# Recognition of the phosphocarrier protein HPr by a nanobody

The nanobody covers a surface of clostridial HPr that has a short helix at its centre, displaying isoleucine and leucine side chains. On one side runs a β-strand carrying lysines and an exposed backbone edge. On the other lie a histidine-bearing loop and the start of another helix.

Target sequence: MVTKEATVKSSTGLHARPATLLVKKASSFKSDVSLEYNGKKANIKSLIGVLSLGVTSNAVVKVTASGDDETLAAEEVAKLIESITE

Starting nanobody: QVQLQESGGGLVQAGGSLRLSCAASEHLSSFDITGWFRQAPGKEREFVAAIRWSGGRTYYADSVKGRFTISRDNAKRTQYLQMSSLKPEDTAVYYCAALRFRRYGGLYEDITYWGQGTQVTVSS

Predicted starting complex, target first:
Amino acid sequence: MVTKEATVKSSTGLHARPATLLVKKASSFKSDVSLEYNGKKANIKSLIGVLSLGVTSNAVVKVTASGDDETLAAEEVAKLIESITE
Amino acid sequence: QVQLQESGGGLVQAGGSLRLSCAASEHLSSFDITGWFRQAPGKEREFVAAIRWSGGRTYYADSVKGRFTISRDNAKRTQYLQMSSLKPEDTAVYYCAALRFRRYGGLYEDITYWGQGTQVTVSS
């Protein structure tokens, strides 16, 4: 199990488009991938789950991956979160 | 147990309008977010729209933005999807979804509930 922190750079937070990109990226990995914000943990492979967290701009989130490709999954998802600048 | 029942689907001509309803077995305040997904034959289920309970923020897929409106009537425990300017590519089974967090140990984790779906068919 691997956990990485990421800061949301998107000016809209994890709104529908940024959230869709994250779901697609996380779904490319075999590992279970979750996003944690304000004490709530949602499955990143679920768009409604990601949207439900209400992640705002400049929020710090935790990405947790567990499975065969857990290190790569956590690294790539965290990197994507920080690269989205809309 | 949580039950979601969609209604209002049917056949409509392109350019037309349709309103879907999703009745919940409990007050909508018990969910953190509710929304709609759709699935056309041979395709993956895709997101359509959602509304968060807290603050009422709405989200829409790019393909429906400006044409569809999500809303709710809390007294009736019902959420709605108003669809306008319908196109043949909107043809799908539409599913109501509701999500809430439940505590497992020290963290709240998500649980999603689904309706059984209602068919929308848009003819040219």
């Amino acid at each position: 199990m691997v956990t990485k922190e990421a800061t949301v750079k998107s000016s809209t937070g994890l709104h529908a488009r940024p959230a869709t990109l994250l779901v697609k990226k996380a779904s490319s990995f075999k590992s279970d991938v979750s996003l944690e914000y304000n004490g709530k943990k949602a499955n990143i492979k679920s768009l409604i789950g990601v949207l439900s967290l209400g992640v705002t701009s400049n929020a710090v989130v935790k990405v947790t991956a567990s499975g065969d490709d857990e290190t790569l999954a956590a690294e790539e998802v965290a990197k994507l979160i920080e690269s989205i600048t809309e | 147990q949580v039950q979601l029942q969609e209604s209002g689907g049917g056949l409509v001509q392109a350019g037309g309008s349709l309103r879907l309803s999703c009745a919940a077995s409990e007050h909508l305040s018990s969910f953190d977010i509710t929304g709609w997904f759709r699935q056309a034959p041979g395709k993956e289920r895709e997101f359509v729209a959602a509304i968060r309970w807290s603050g009422g923020r709405t989200y829409y897929a790019d393909s429906v933005k400006g044409r569809f409106t999500i809303s709710r009537d809390n007294a009736k425990r019902t959420q709605y999807l108003q669809m306008s300017s319908l196109k043949p590519e909107d043809t799908a089974v539409y599913y109501c979804a509701a999500l809430r967090f439940r505590r497992y140990g020290g963290l709240y984790e998500d649980i999603t509930y689904w309706g059984q779906g209602t068919q929308v068919t848009v003819s040219s």

Residues are numbered sequentially along each chain, without an antibody numbering scheme. All structures and binding outcomes here are computational estimates, and none has been measured. Each design makes one substitution in the nanobody and is compared with the parent sequence, the best found up to that point. Target residues are marked as HPr's, and all others belong to the nanobody.

## The helix face

The first design, p.Leu99Asn, replaces a CDR3 leucine that rests against HPr Ile48. The calculation is indifferent to it, and Leu99 stays. The asparagine still meets HPr Ile48 and adds a hydrogen bond to HPr Ser52. Elsewhere, Arg52 gains bonds to the helix backbone while Arg57 leaves HPr His15, so gains and losses may cancel.

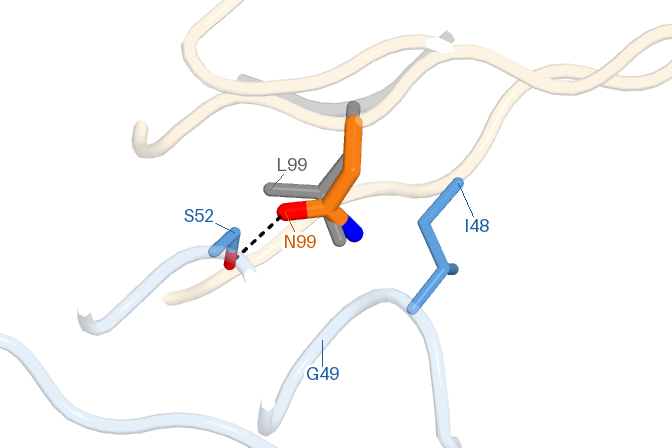
The p.Leu99Asn site beside HPr Ile48, Gly49 and Ser52, with the old side chain gray, the new one orange and target residues blue. Only one of the repeated predictions is pictured each time, with dashes for its possible hydrogen bonds; the text goes by what most predictions agree on, which may be fewer bonds.

Thr34 in CDR1 only grazes HPr Ile48. Its replacement, p.Thr34Leu, is strongly disfavored by the calculation, and no reliable binding orientation emerges. So faint a contact does not explain the loss, though leucine may be too large to fit among the nanobody's own side chains.

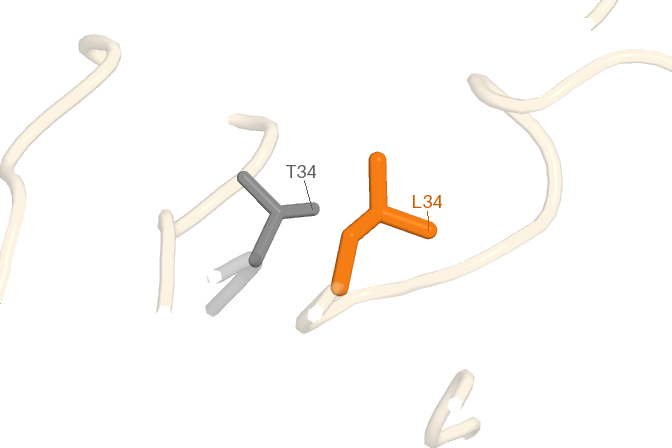
The p.Thr34Leu site, with no target residue near enough to be drawn.

In CDR2, p.Tyr59Val removes a ring that lies across HPr His15, Ala16 and Leu51. The calculation disfavors this heavily and cannot place the nanobody with confidence. Valine is probably too short to span the loop and helices as tyrosine does.

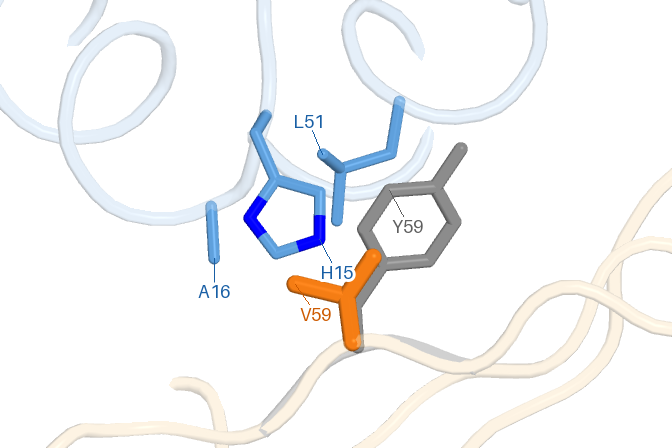
The p.Tyr59Val variant overlaid on the parent's pose, with HPr His15, Ala16 and Leu51.

The substitution p.Arg52Tyr alters a CDR2 arginine in light contact with HPr Leu51 through Gly54, where the helix ends. It too is strongly disfavored, leaving the arrangement of the complex uncertain. Helix ends expose backbone carbonyls, which a flexible, positive side chain may suit better than a rigid ring.

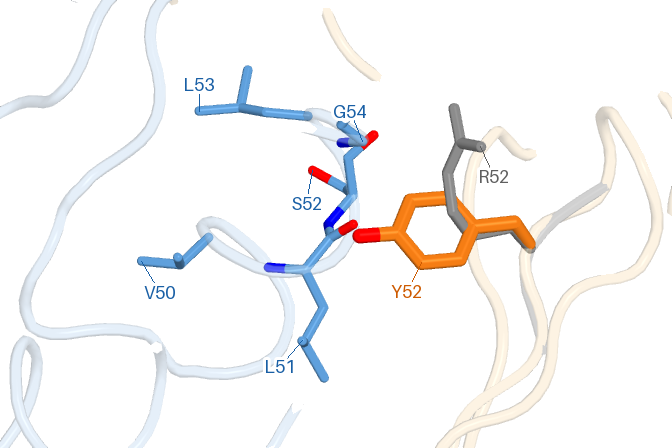
The p.Arg52Tyr variant superposed on the parent's pose, near HPr Val50 through Gly54.

With p.Thr112Ser, a CDR3 residue that brushes HPr Ile48 loses a methyl group. The calculation disfavors the design. Serine makes no lasting contact with the target, and Arg57 no longer leans on HPr His15. The methyl may help enclose the isoleucine, or threonine's branching may steady the base of the loop.

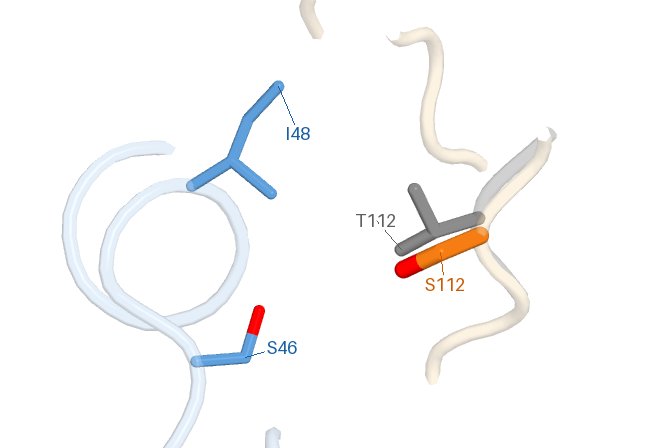
The p.Thr112Ser site with HPr Ser46 and Ile48.

## The strand edge and the neighboring helix

Phe101 in CDR3 sits between strand and helix, against HPr Lys40, Ala42, Ser52 and Leu53. Changing it by p.Phe101Ile leaves the prediction essentially level, and the parent sequence stands. Isoleucine only skims this site, and Leu107 loses its hold on the strand. However, Phe47 reaches HPr Ala16 and Arg52 bonds to the backbone of HPr Ser52, which may compensate.

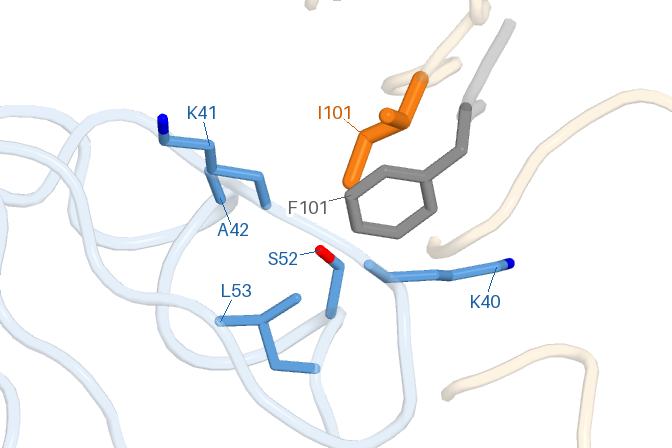
The p.Phe101Ile site among HPr Lys40, Lys41, Ala42, Ser52 and Leu53.

The design p.Phe101Trp puts a larger ring in the same space between strand and helix. It is disfavored by the calculation. Tryptophan keeps the phenylalanine's partners and adds HPr Lys41, but Asp32 loses its salt bridge to HPr Lys40 and Arg57 loses its packing against HPr His15. The extra bulk seems to disturb other contacts without supplying enough in return.

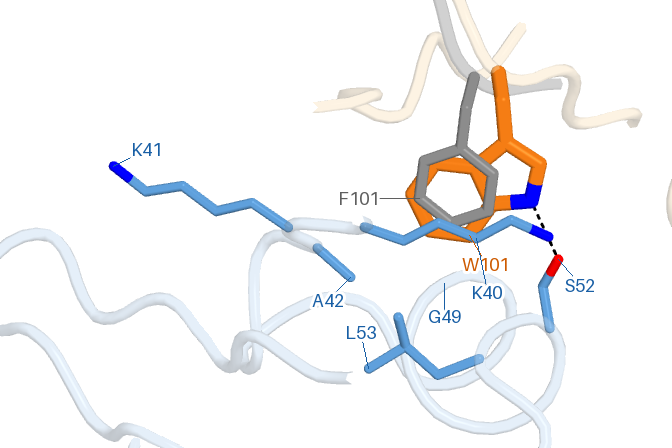
The p.Phe101Trp site with HPr Lys40 to Ala42, Gly49, Ser52 and Leu53.

Further along CDR3, p.Leu107Ile reshapes a side chain lying on HPr Glu36, Gly39 and Lys41. The calculation shows no real preference, so leucine is kept. Isoleucine touches the same residues, although Glu109 slips away from HPr Lys41. This patch appears to accept either branching pattern.

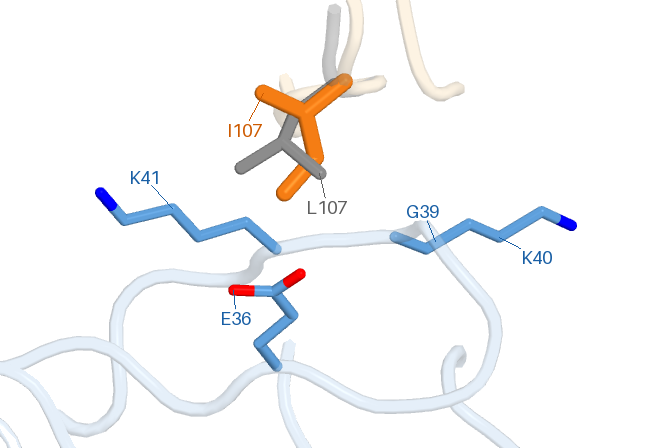
The p.Leu107Ile site beside HPr Glu36, Gly39, Lys40 and Lys41.

Asp32 in CDR1 forms a salt bridge with HPr Lys40, and p.Asp32Lys reverses its charge. The reversal is disfavored. The new lysine touches HPr Ser52, and Arg52 gains bonds to the helix backbone, but a positive charge now lies close to HPr Lys40. Trading attraction for repulsion is the likely cost.

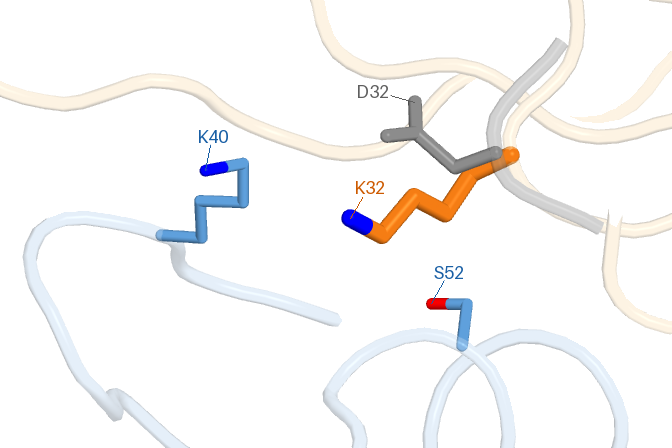
The p.Asp32Lys site with HPr Lys40 and Ser52.

At the base of CDR3, p.Ala97Ile enlarges a residue that scarcely reaches HPr Ile48. The predicted outcome is about the same, and alanine remains. Isoleucine does make firm contact with HPr Ile48, but Ile33, Phe37 and Leu99 already surround that side chain, perhaps leaving little to gain.

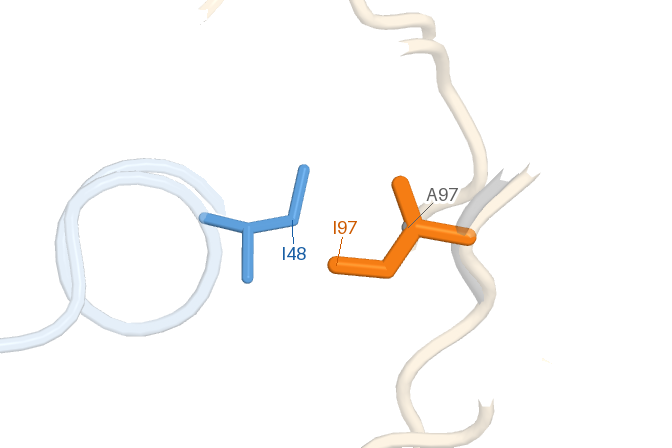
The p.Ala97Ile site facing HPr Ile48.

The substitution p.Phe101Arg exchanges the ring contacting HPr Lys40, Ala42, Ser52 and Leu53 for a long, charged side chain. The calculation favors it, and this design becomes the parent sequence. Arginine hydrogen-bonds to the backbone of HPr Lys41 and to HPr Ser52, tying strand to helix. Arg52 settles onto HPr Ser52 and Phe47 reaches HPr Ala16, while the Asp32 salt bridge and the contact of Arg57 with HPr His15 disappear. Similar gains at Arg52 and Phe47 came with isoleucine to no net benefit, so arginine's own hydrogen bonds are the likelier source of the improvement.

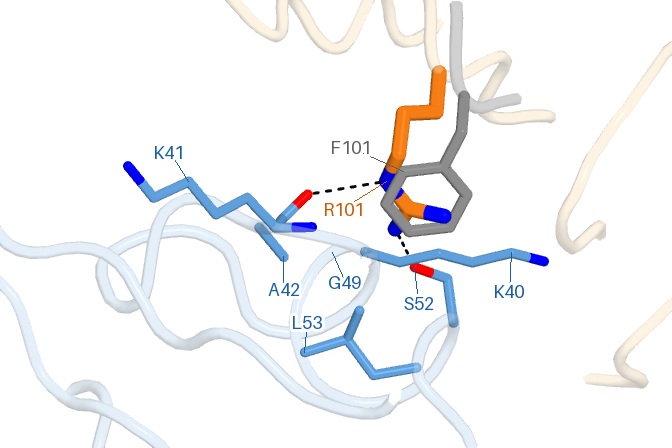
The p.Phe101Arg site with HPr Lys40 to Ala42, Gly49, Ser52 and Leu53.

## The end of the helix

In the new parent, Arg52 hydrogen-bonds to the backbone of HPr Ser52 and lies against that residue and HPr Gly54. Shortening it with p.Arg52Ser is sharply disfavored by the calculation, which finds no dependable docking geometry. Serine can donate a hydrogen bond, but presumably cannot reach the helix from here.

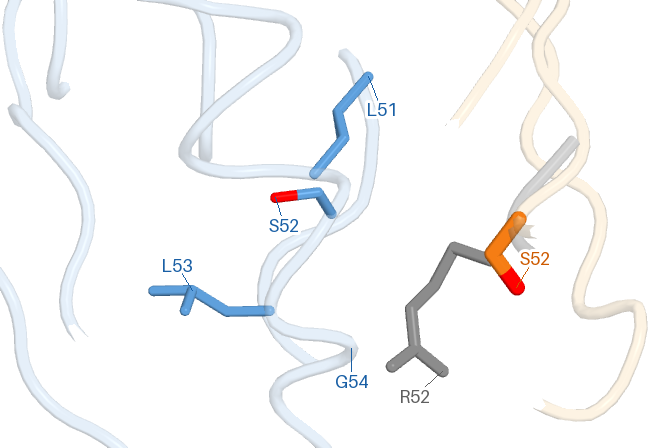
The p.Arg52Ser site near HPr Leu51 through Gly54.

The substitution p.Arg52Tyr is then made in this parent, removing the same backbone bond and the contacts with HPr Ser52 and Gly54. Once more it is strongly disfavored, and the complex is poorly defined. Since neither a small nor a large hydroxyl-bearing residue serves, the site probably depends on arginine's combination of reach, flexibility and charge.

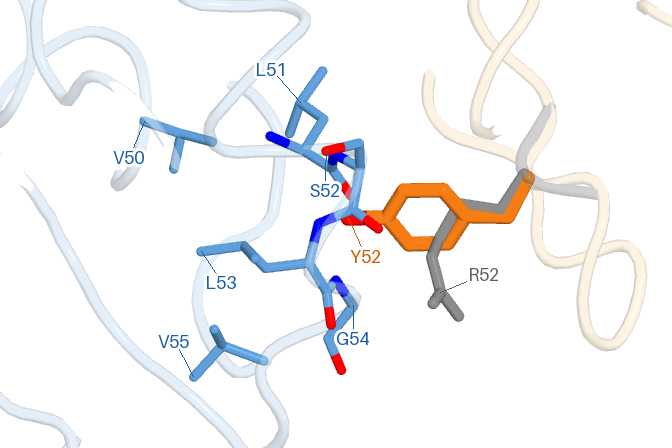
The p.Arg52Tyr variant laid over the Arg101 parent's pose, with HPr Val50 through Val55.

## Backbone groups on either flank

With Arg101 in place, Asp110 in CDR3 only loosely approaches HPr Lys41, Ala42, Asn43 and Gly49. The design p.Asp110Glu lengthens it by one methylene group. This is favored by the calculation and carried forward. Glutamate hydrogen-bonds to the backbone of HPr Asn43, and Arg101 gains a bond to the backbone of HPr Gly49. The added reach seems to restore a link that aspartate made in the starting design but no longer held.

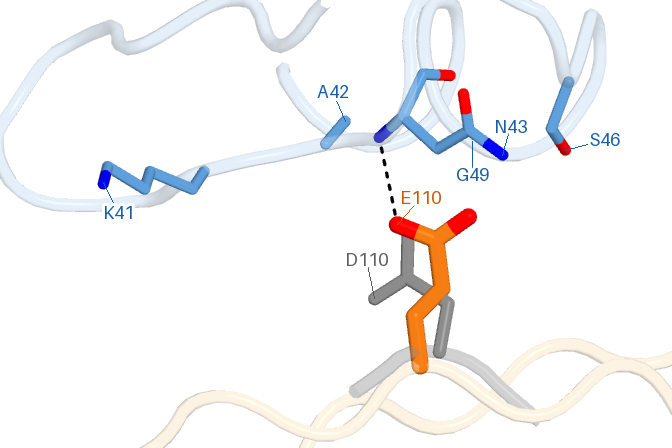
The p.Asp110Glu site with HPr Lys41, Ala42, Asn43, Ser46 and Gly49.

Next, p.Glu110Trp replaces the glutamate bonded to the HPr Asn43 backbone with an indole ring. The calculation disfavors it by a wide margin and yields no trustworthy complex. Tryptophan has no carboxylate to accept a backbone hydrogen bond, and its bulk may also crowd the strand.

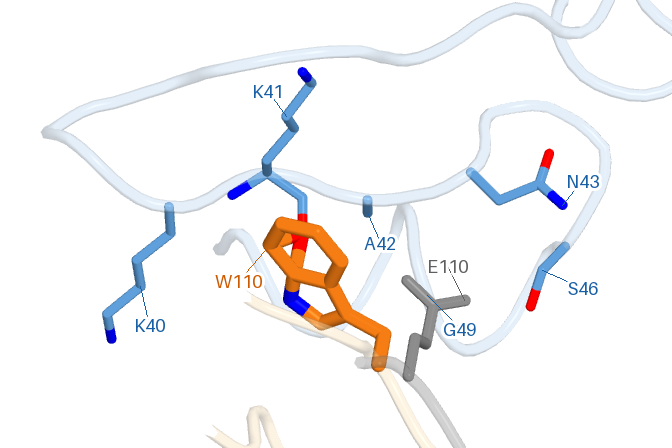
The p.Glu110Trp site beside HPr Lys40 through Asn43, Ser46 and Gly49.

On the opposite flank, Arg57 in CDR2 now hydrogen-bonds to the backbone of HPr Thr12. Substituting it by p.Arg57Gln makes little difference to the calculation, and arginine is retained. Glutamine has no persistent partner on the target, which suggests that this peripheral bond contributes little.

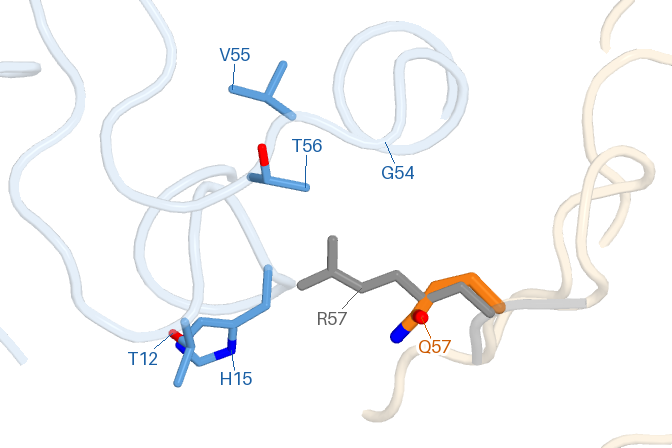
The p.Arg57Gln site near HPr Thr12, His15 and Gly54 to Thr56.

## CDR3 between strand and helix

The design p.Arg101Pro removes a side chain that lies along HPr Lys41 and hydrogen-bonds to its backbone, to the backbone of HPr Gly49 and to HPr Ser52. It is strongly disfavored. Proline keeps no stable contact with the target. It cannot donate these bonds, and its ring may also distort CDR3.

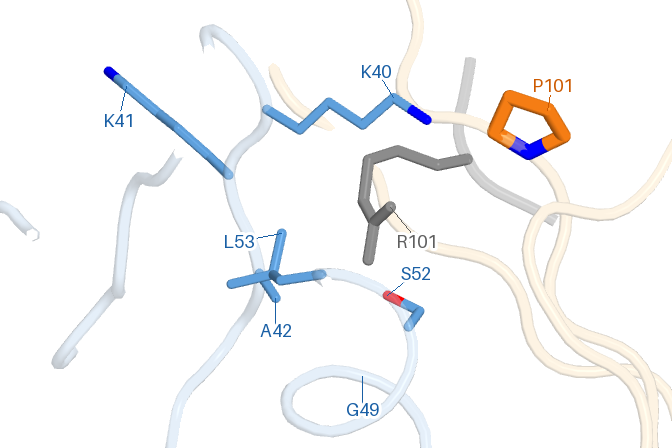
The p.Arg101Pro site with HPr Lys40 to Ala42, Gly49, Ser52 and Leu53.

Leu99 still contacts HPr Ile48 when p.Leu99Tyr gives it an aromatic ring. The calculation favors this design, which takes over as the parent sequence. Tyrosine covers HPr Ile48, Gly49 and Ser52, and Glu110 closes against HPr Ala42. Arg101 gives up its bond to HPr Gly49 and moves against HPr Lys40, despite their like charges. Glycine leaves an open stretch of helix that a flat ring can cover, which may be why tyrosine helps where the smaller asparagine, in an earlier parent, did not.

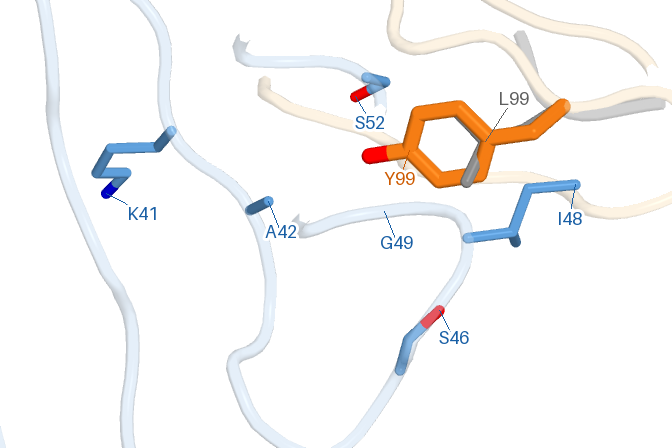
The p.Leu99Tyr site with HPr Ile48, Gly49 and Ser52 and the nearby Lys41, Ala42 and Ser46.

The substitution p.Arg101Gln removes the positive charge from a residue that touches HPr Lys40 and bonds to HPr Ser52 and the HPr Lys41 backbone. The result is disfavored by the calculation. Glutamine keeps the backbone bond but loses the contacts with HPr Ser52 and Lys40. Bridging strand and helix appears to be worth more than relief from the nearby like charge.

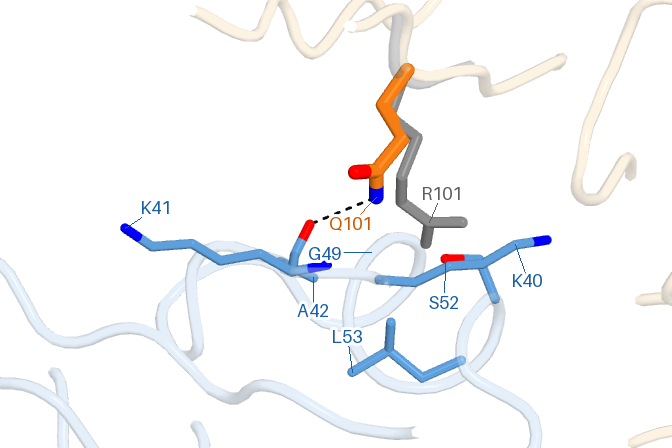
The p.Arg101Gln site among HPr Lys40 to Ala42, Gly49, Ser52 and Leu53.

## The assembled interface

The best design is p.Leu99Tyr + p.Phe101Arg + p.Asp110Glu, with all its substitutions in CDR3. The calculation favors it strongly over the starting nanobody and models its interface with confidence.

Final nanobody: QVQLQESGGGLVQAGGSLRLSCAASEHLSSFDITGWFRQAPGKEREFVAAIRWSGGRTYYADSVKGRFTISRDNAKRTQYLQMSSLKPEDTAVYYCAAYRRRRYGGLYEEITYWGQGTQVTVSS

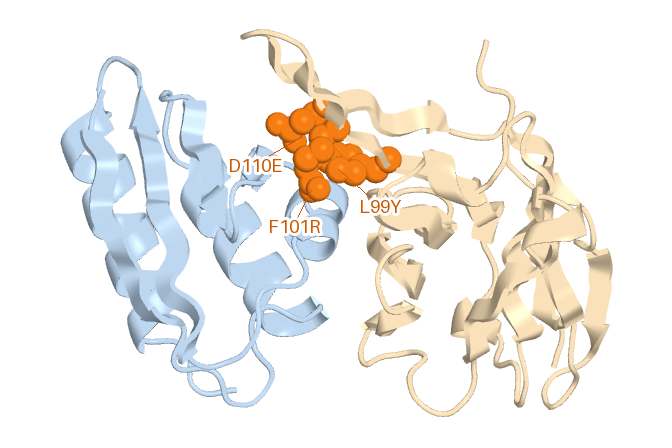
The whole final complex, with HPr pale blue, the nanobody pale orange and the substituted side chains as orange spheres.

## What HPr asks of a binder

The predictions favor a nonpolar and aromatic cover for the central helix. Ile33, Phe37 and Phe47 enclose HPr Leu47, Ile48 and Leu51, though they were never varied. Tyrosine is preferred at 99, over HPr Gly49, and at 59, where it spans HPr His15 and Leu51.

Around this core, the predictions favor long polar side chains that reach the target's backbone: Arg52 at the helix end, Arg101 between HPr Lys41 and Ser52, and Glu110 at HPr Asn43. Tyr108 also bonds to the strand, and Asp62 forms a salt bridge with HPr Arg17, both untested by substitution. Positions 57, 97 and 107 tolerate the changes tried.

The calculation argues against shortening the residues at 52, 59 and 112, and against tyrosine at 52, leucine at 34, tryptophan at 101 or 110, and proline or glutamine in place of Arg101. A positive charge near HPr Lys40 is disfavored at position 32 but accepted at 101, where the side chain also hydrogen-bonds to both strand and helix.